The target is a bacterial polyribonucleotide nucleotidyltransferase, an RNA-degrading enzyme, of which this sequence may be a single domain. The site spans β-strands, their neighbouring loops and a helix near the C-terminus. The binder was an antibody Fv, and all its structures and outcomes here were computed, none measured.

Target: MDFGACVEILPGTEGLLHISQIAEERIANVTDVLKEGDELAVKVIEVDKTGRIRLSRKEVLIAQKAAKS

Starting Fv: VH: QVQLLESGGKLVKPGGSLRLSCAASGFTFSKYSMIWIRQAPGKGLEWISYIRYDGGKKIYADSLMGRFTISRDNAKNSLYLQMNSLRTEDTAVYYCAREDPVTVSGDSSSGAYQHWGQGTLVTVSS VL: DIVMTQSPLSLPVTPGEPASISCRSSQSLENSKEITYLEWYLQKPGQSPQLLIYLLAIRASGVPDRFSGSGSGTDFTLKISRVEAEDAGVYYCMQSLQAPNTFGGGTKVEIK

In silico complex, binder last:
Amino acid sequence: MDFGACVEILPGTEGLLHISQIAEERIANVTDVLKEGDELAVKVIEVDKTGRIRLSRKEVLIAQKAAKS
Amino acid sequence: QVQLLESGGKLVKPGGSLRLSCAASGFTFSKYSMIWIRQAPGKGLEWISYIRYDGGKKIYADSLMGRFTISRDNAKNSLYLQMNSLRTEDTAVYYCAREDPVTVSGDSSSGAYQHWGQGTLVTVSS
Amino acid sequence: DIVMTQSPLSLPVTPGEPASISCRSSQSLENSKEITYLEWYLQKPGQSPQLLIYLLAIRASGVPDRFSGSGSGTDFTLKISRVEAEDAGVYYCMQSLQAPNTFGGGTKVEIK
């Protein structure tokens, strides 16, 4: 998973969490930040024309940070 | 189109039992965890029970004192709430709701409920 | 259980004016990854509740951008920048950090 993580959002249904969408800061390796079984808060940002679900943790982090004083 | 329809609400006497149903359509029911929420007349919302998509995890509000049992039949696209030892304070509209995935952990429930039924009224009175 | 307390209980608002609803939790709603688990729901008269905001600040699909959530720790606010007549109803906060989840007592928003 060098370019991101496949995340099971529902049983038998996966979305792609691209490495650029994992955190606000640049990360070198997916496994430095994410472990199998981690609880992740994500947002669906796109369902492409092939039906692939694209996810963002970065957008969740940005929204949370902006909402805190 | 996602639809949830509760049924089974009626007048029952204190100490009685009642089983509520929630019929699901427009989505793959067996992939989604489900929630029961109730609202006493003129009062606020109360989260009461959760069941995981596979039926393997169930959670209840402490206020139920072990009197209710949540269950599901994925072959029938149906969610159930068995209510026993009913009390007047259980009088409420009972809603079923679908948990939408915003947390991708196997053990965590989400607070995002985009889809609710219209509710079914349970009245517990002498 | 986490207790959720809302204020005010009732909020009369003139159309076009801003509205602000407060919600307070008995303990922090932030998990170990610094994500805050708070939702806002609206129940319009005669209707089932509808989701407005999840994860503190993310608007649900179809919710206008005049609704915004903010706060941290144990103090949270829902703001409506310009109230419209269709915004009338009872607003509930809910914590989803730990099950059993818990709702606030509600804030009734009335037009005029």
């Amino acid at each position: 998973m060098d370019f991101g993580a496949c995340v099971e959002i529902l049983p038998g249904t996966e979305g792609l969490l691209h490495i650029s969408q994992i955190a606000e800061e640049r990360i070198a390796n997916v496994t430095d930040v994410l472990k199998e079984g981690d609880e992740l808060a994500v947002k669906v940002i796109e369902v492409d024309k092939t039906g692939r679900i694209r996810l963002s943790r970065k957008e969740v982090l940005i929204a949370q940070k902006a909402a805190k004083s | 189109q996602v639809q949830l329809l509760e049924s089974g609400g009626k007048l029952v006497k204190p100490g009685g039992s009642l089983r509520l149903s929630c019929a699901a359509s427009g989505f793959t029911f067996s992939k989604y965890s489900m929630i029961w929420i109730r609202q006493a007349p003129g009062k606020g919302l109360e989260w009461i029970s959760y069941i995981r998509y596979d039926g393997g995890k169930k959670i209840y509000a402490d206020s139920l004192m072990g009197r209710f049992t949540i269950s599901r039949d994925n072959a029938k696209n149906s969610l159930y709430l068995q209510m026993n030892s009913l009390r007047t304070e259980d009088t409420a509209v009972y809603y079923c709701a679908r948990e939408d995935p915003v947390t991708v952990s196997g053990d965590s429930s989400s607070g995002a409920y985009q889809h609710w039924g219209q509710g079914t009224l349970v009245t517990v009175s002498s | 259980d986490i207790v959720m307390t809302q204020s005010p209980l009732s909020l009369p608002v003139t159309p076009g004016e801003p509205a602000s609803i407060s919600c307070r939790s008995s303990q922090s709603l932030e998990n170990s990854k610094e994500i805050t688990y708070l939702e806002w729901y609206l129940q319009k008269p005669g209707q089932s509740p509808q989701l407005l905001i999840y994860l503190l600040a993310i608007r649900a699909s179809g919710v206008p951008d005049r609704f915004s959530g903010s706060g941290s720790g144990t103090d949270f606010t829902l703001k409506i920048s310009r109230v419209e007549a269709e915004d009338a109803g009872v607003y509930y906060c809910m914590q989803s950090l730990q099950a059993p989840n818990t709702f606030g007592g509600g804030t009734k928003v009335e037009i005029k």

Numbering runs sequentially along each chain rather than by an antibody scheme. Binder residues carry VH or VL, and those without a prefix are the target's. Each mutant was built on and compared with the best design so far, the template.

The first mutant combined VH P101F, V102I and S105R in CDR-H3. VH Pro101 had rested on Ile9 and Leu10, VH Val102 had made a backbone hydrogen bond with Val42, and VH Ser105 had leaned on Glu39. The model indicated that this Fv might well bind just as before. VH Phe101 additionally reached Val44 and VH Arg105 formed a salt bridge with Glu39, but the Val42 bond and some neighbouring packing disappeared, so gains and losses may have cancelled.

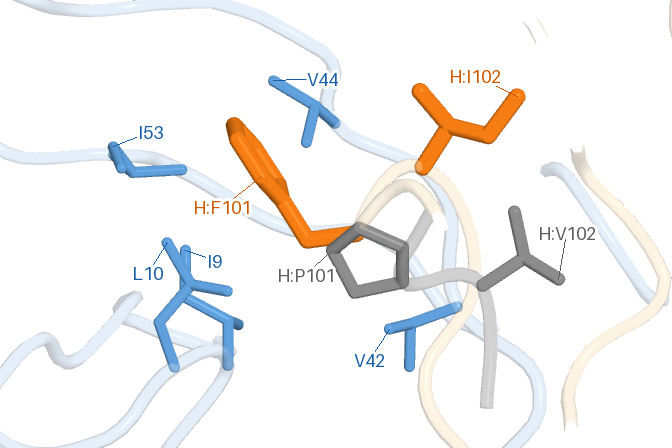
VH P101F and V102I near Ile9, Leu10, Val42 and Val44, with old side chains gray, new ones orange and target residues blue. Each close-up shows one of several predicted models, with close polar atoms joined by dashes; the description keeps to bonds found in a majority of the models.

VH Y53H replaced a CDR-H2 tyrosine lying against Pro11. Introducing it kept predicted affinity about level. Histidine touched the same proline, suggesting that either ring would serve.

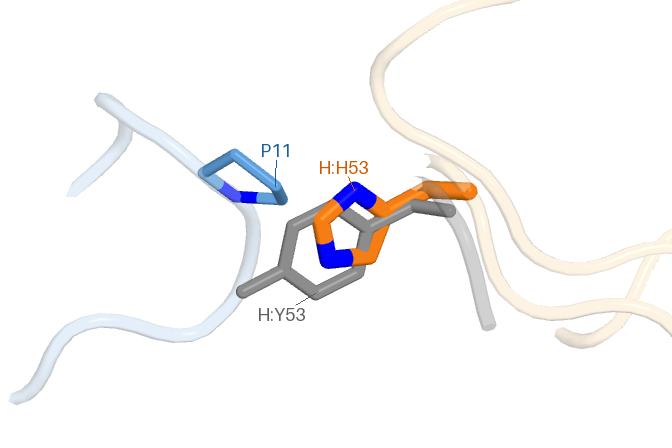
VH Y53H beside Pro11.

VH Y53H was then joined by VH S105D, beside Glu39, and VL L55Y. VL Leu55 had contacted Ala41 and hydrogen-bonded to Gln64 through its backbone. The model suggested lower affinity and could not place the Fv reliably. Since the histidine had been harmless alone, charge repulsion from Glu39 or crowding by the tyrosine seemed likelier causes.

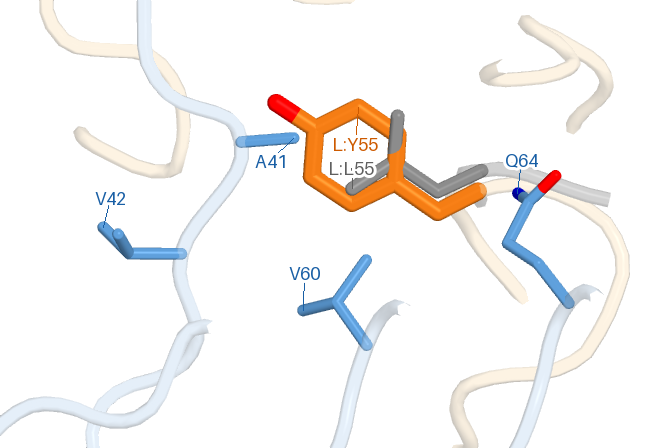
VL L55Y with Ala41, Val42, Val60 and Gln64.

VH S108V removed a hydroxyl that had hydrogen-bonded to Glu39. Predicted affinity stayed about the same. Valine still touched the glutamate, so that bond apparently contributed little.

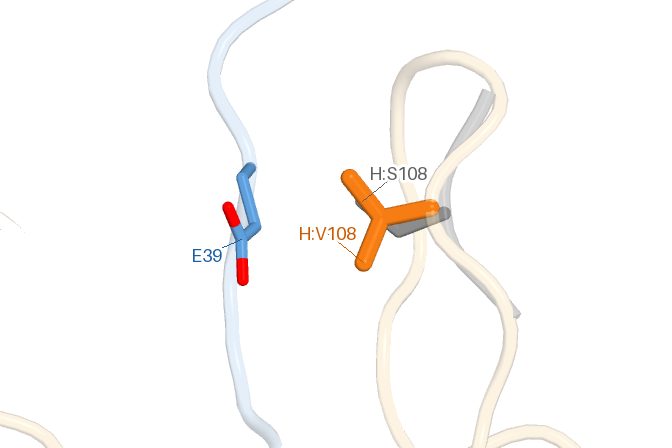
VH S108V beside Glu39.

The next mutant added VH T103S and D107G to VH S108V. VH Thr103 had sat against Glu39, while VH Asp107 had no persistent contact. The prediction showed no real departure from the template. VH Ser103 hydrogen-bonded to Glu39, perhaps replacing the bond the valine could not make, and the glycine stayed clear of the target.

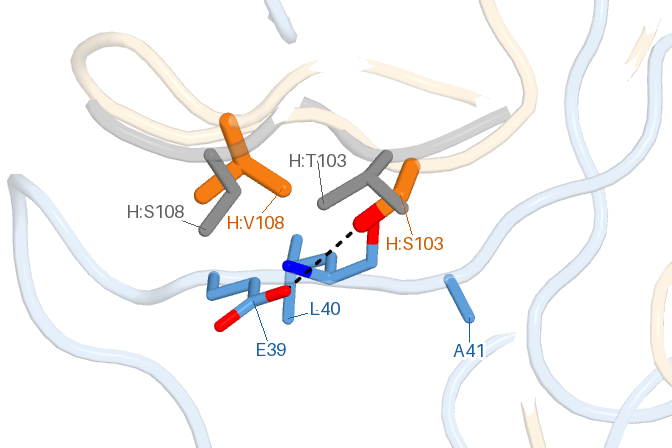
VH T103S and S108V with Glu39, Leu40 and Ala41.

VH K31Y and VL I58Y came with VH S105R, beside Glu39. VH Lys31 had touched Pro11 and hydrogen-bonded to Thr13, and VL Ile58 had lain against Lys43 and Val60. With these swaps, the Fv was expected to bind less tightly. No trustworthy arrangement emerged, so I could only suspect that one or both tyrosines were too bulky.

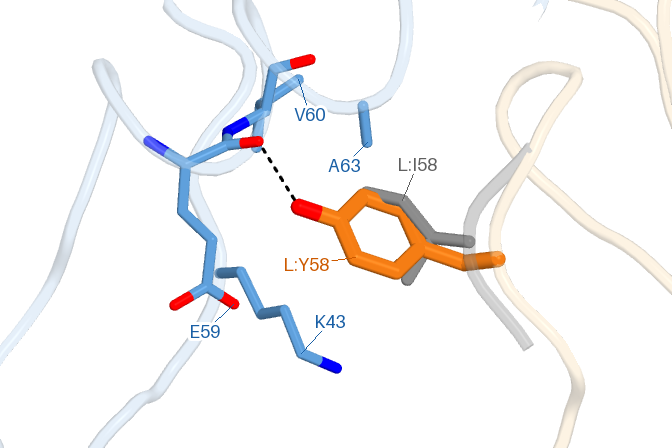
VL I58Y with Lys43, Glu59, Val60 and Ala63.

VH V102T altered the residue whose backbone paired with Val42. Introducing threonine left modelled affinity essentially unchanged. The bond survived, as one might expect of a main-chain interaction when the new side chain has nearly the same shape.

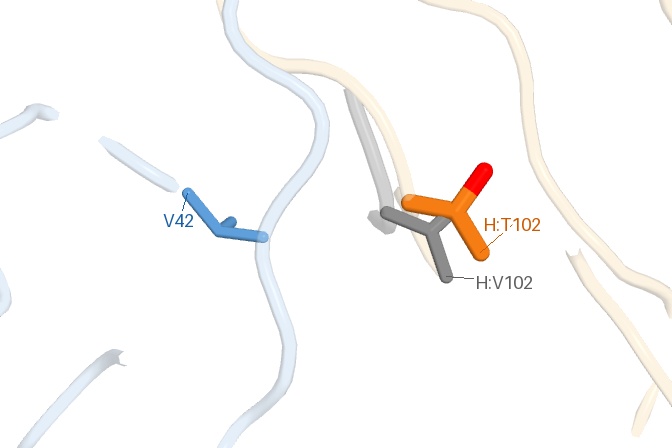
VH V102T beside Val42.

VH P101F, over Ile9 and Leu10, was next combined with VH D107Y and S110R, at positions lacking steady target contacts. The model put affinity higher than before, and this mutant became the template. VH Phe101 extended to Val44, VH Tyr107 found no lasting partner, and VH Arg110 lay against Glu39 in a salt bridge. That charge pairing was an attractive explanation, though the three swaps arrived together.

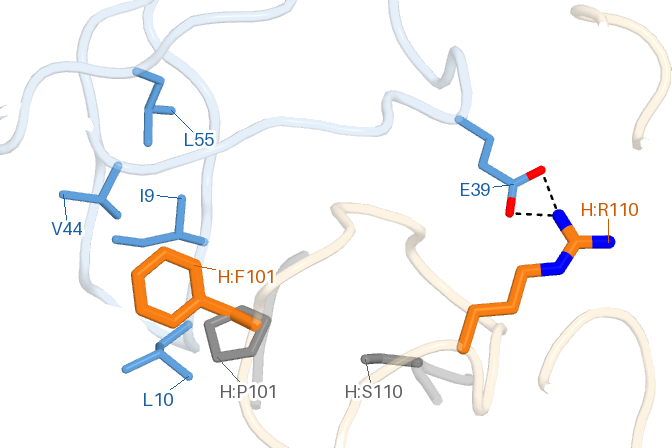
VH P101F and S110R with the target's Ile9, Leu10, Glu39, Val44 and Leu55.

VH F101H, VL E34I and VL L55I followed. VH Phe101 had covered Ile9, Leu10 and Val44, the backbone of VL Glu34 had bonded to Lys68, and VL Leu55 had touched Ala41 and Val60 while bonding to Gln64. Predicted affinity went down. Both backbone bonds persisted, but VH His101 lost steady contact and VL Ile55 no longer reached Ala41. Reduced hydrophobic packing may have been responsible.

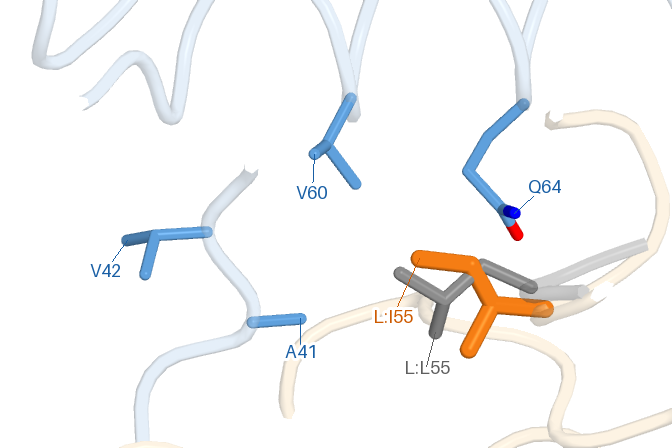
VL L55I with Ala41, Val42, Val60 and Gln64.

VH F101K alone put a charged chain in place of the ring on Ile9, Leu10 and Val44. The computed result roughly matched the template. Lysine only grazed Ile9, while VH Val104 picked up Val42 and VH Ser105 left Glu39. The ring therefore looked dispensable, shifting suspicion for the preceding decline towards the VL swaps.

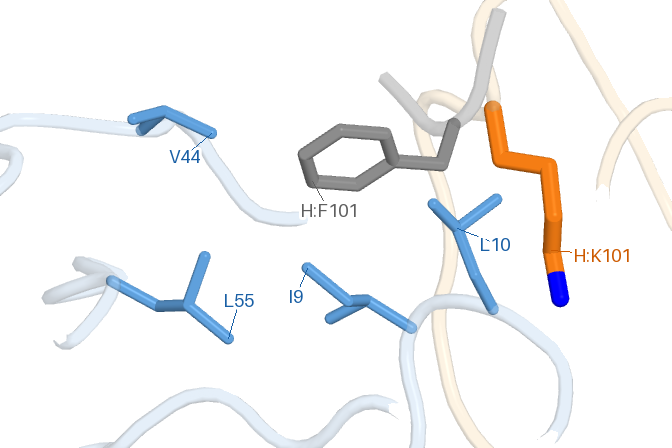
VH F101K with the target's Ile9, Leu10, Val44 and Leu55.

VH S105R was now tested by itself, replacing the serine against Glu39. The model indicated that the Fv might well bind more tightly, and the swap was carried forward. Arginine lightly brushed Val7, Glu8 and much of the stretch from Leu34 to Leu40, while VH Phe101 gained Val42. No firm arginine contact explained the gain, although a positive charge plausibly suited this acidic patch.

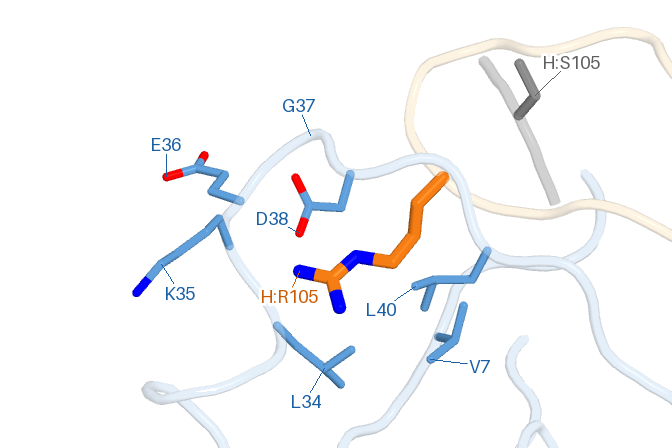
VH S105R with Val7, Leu34 to Asp38 and Leu40, the old binder superposed on the new pose.

VH T103Y enlarged a residue nestled against Glu39 and Leu40. Introducing it lowered predicted affinity. The tyrosine settled on Ile9, Val42 and Val44, all of which VH Phe101 lost, and VL Tyr37 gained a hydrogen bond to Glu39. The new ring seemed to displace its neighbour and rearrange the loop.

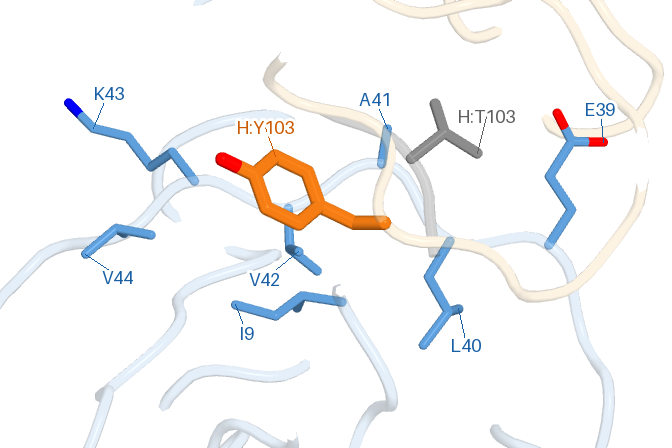
VH T103Y with Ile9 and Glu39 to Val44.

VH Y32M exchanged the CDR-H1 ring resting on Leu10 for a flexible chain. The model suggested that affinity ended up lower. Methionine still touched Leu10, so the contacts gave no explanation, though tyrosine may have offered a firmer surface.

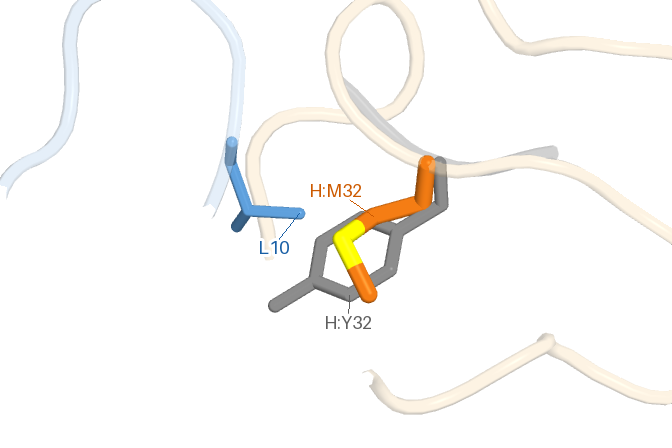
VH Y32M beside Leu10.

VH F101P restored the original proline where phenylalanine had touched the target's Ile9, Val42, Val44 and Leu55. Predicted affinity went up, making this the template. Proline touched only Leu10, but VH Thr103 now hydrogen-bonded to Glu39, VH Arg105 bonded to the Lys35 backbone, and VL Ile35 packed against Gln64. With both arginines present, proline may have held CDR-H3 in a better shape for these interactions.

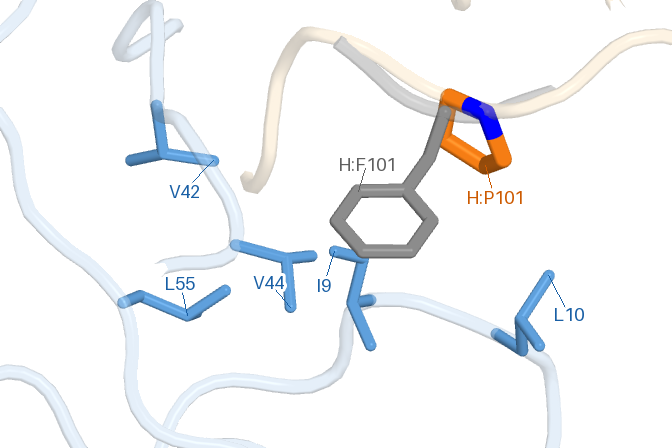
VH F101P with the target's Ile9, Leu10, Val42, Val44 and Leu55.

Next came VH Y32H on Leu10, VH R110K at the Glu39 salt bridge, and VL L55V at the leucine contacting Ala41, Val60 and Gln64. The prediction was a steep decline from the template. The Leu10 contact, salt bridge and Gln64 bond remained, but VL Val55 reached neither Ala41 nor Val60, and VH Thr103 lost its Glu39 bond. The shorter VL side chain was one plausible cause among the three swaps.

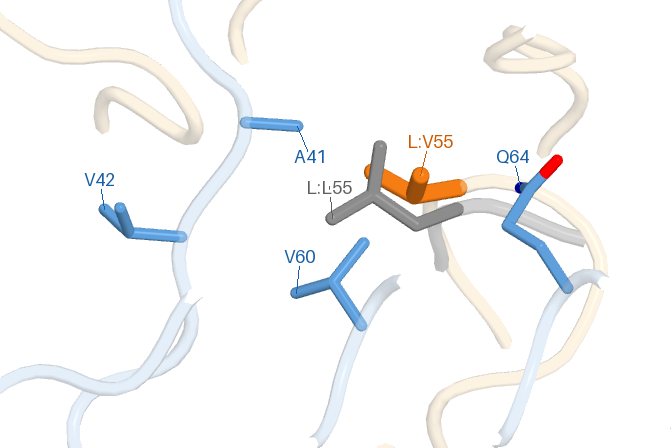
VL L55V with Ala41, Val42, Val60 and Gln64.

VH R105S reverted the arginine bonded to the Lys35 backbone. With this swap, the Fv was expected to bind far less tightly. Serine fell back on Glu39, VH Thr103 lost its Glu39 bond and Ala41 contact, and the salt bridge from VL Lys33 to Asp38 broke. In this template, the arginine apparently steadied a network spanning both chains.

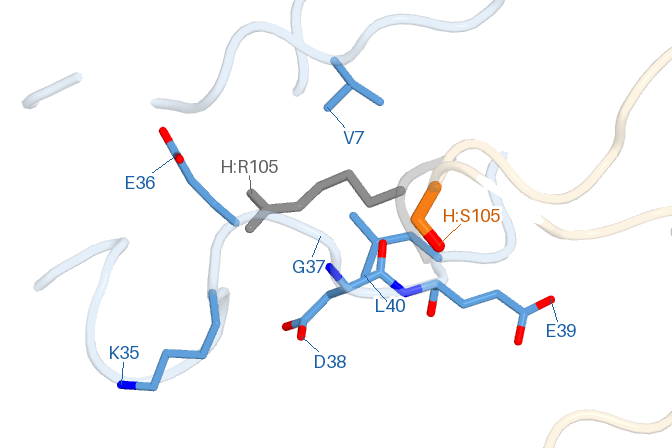
VH R105S with Val7 and Lys35 to Leu40.

VH V104F, VH G106Y and VL A57L all added bulk. VH Val104 had sat among Val7, Ile9, Leu40 and Val42, pairing its backbone with Leu40. VH Gly106 had skimmed Glu39, and VL Ala57 had touched Ala63. Introducing the trio sharply lowered predicted affinity. The model found no convincing way to dock it, and crowding at any of these sites could have been the reason.

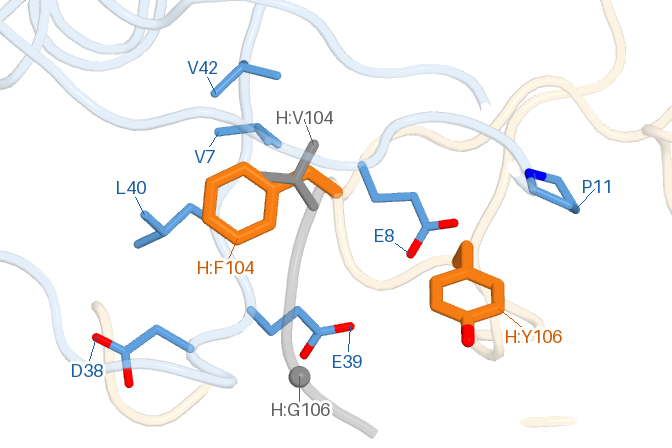
VH V104F and G106Y with Val7, Glu8, Pro11, Asp38 to Leu40 and Val42.

VH P101L, VH R105L and VL K33L put leucines in place of the proline on Leu10, the arginine bonded to Lys35 and the lysine paired with Asp38. The model placed affinity far lower than before. The leucines made glancing contacts at most, and the bonds from VH Val102 to Val42 and VH Thr103 to Glu39 vanished. Removing two positive charges beside an acidic loop probably hurt, as might freeing the backbone of its proline.

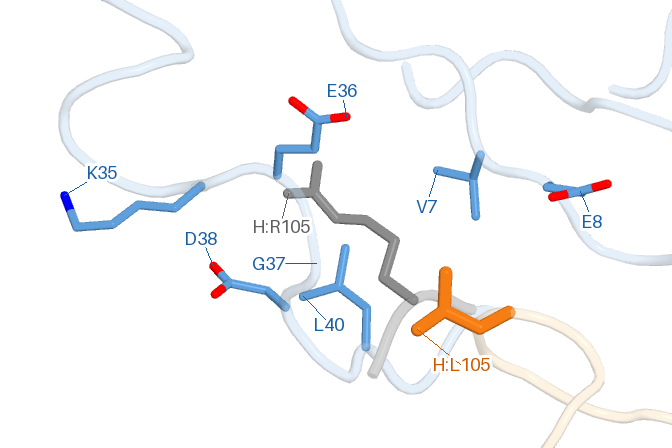
VH R105L with Val7, Glu8, Lys35 to Asp38 and Leu40.

The best design overall was the template left by VH F101P, which differed from the start by VH S105R, D107Y and S110R. Its modelled interface was confident, and it was predicted to bind far better than the starting Fv.

Final Fv: VH: QVQLLESGGKLVKPGGSLRLSCAASGFTFSKYSMIWIRQAPGKGLEWISYIRYDGGKKIYADSLMGRFTISRDNAKNSLYLQMNSLRTEDTAVYYCAREDPVTVRGYSSRGAYQHWGQGTLVTVSS VL: DIVMTQSPLSLPVTPGEPASISCRSSQSLENSKEITYLEWYLQKPGQSPQLLIYLLAIRASGVPDRFSGSGSGTDFTLKISRVEAEDAGVYYCMQSLQAPNTFGGGTKVEIK

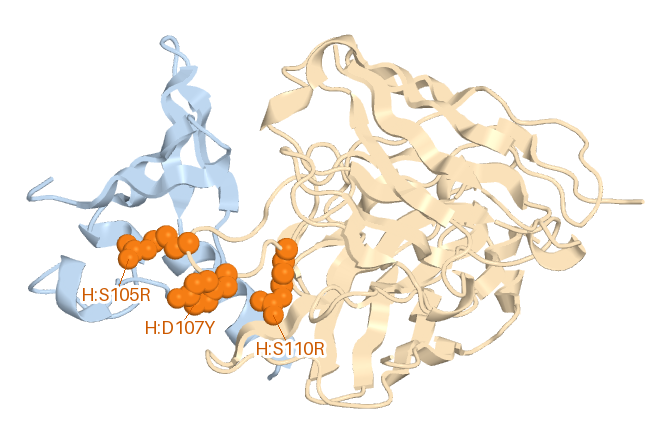
The final complex, with the target pale blue, the Fv pale orange and side chains that differ from the start as orange spheres.

Above all, the predictions favored positive side chains facing the acidic loop from Lys35 to Glu39. The clearest case was VH Arg105, accompanied by VH Arg110 at Glu39 and VL Lys33 at Asp38. They also favored a compact CDR-H3, with proline at VH 101 once both arginines were present, a small hydroxyl side chain at VH 103, and backbone bonds from VH 102 and 104 to Val42 and Leu40. VH Val104 filled the hydrophobic patch alongside, while tyrosine at VH 32 did better than methionine against Leu10.

On the helix side, the favored design kept VL Leu55 against Ala41 and Val60, VL Ala57 and Ile58 along the helix, and VL Glu30 paired with Lys68. Every mutant altering VL fared worse in the model, though always with several swaps at once. Conservative changes at VH 53, 102 and 108 were tolerated, and VH Tyr107 had no evident role. The predictions argued against removing the arginine at VH 105 or putting a bulky ring at VH 103 and, less certainly, against enlarging VH Val104 or reshaping VL Leu55.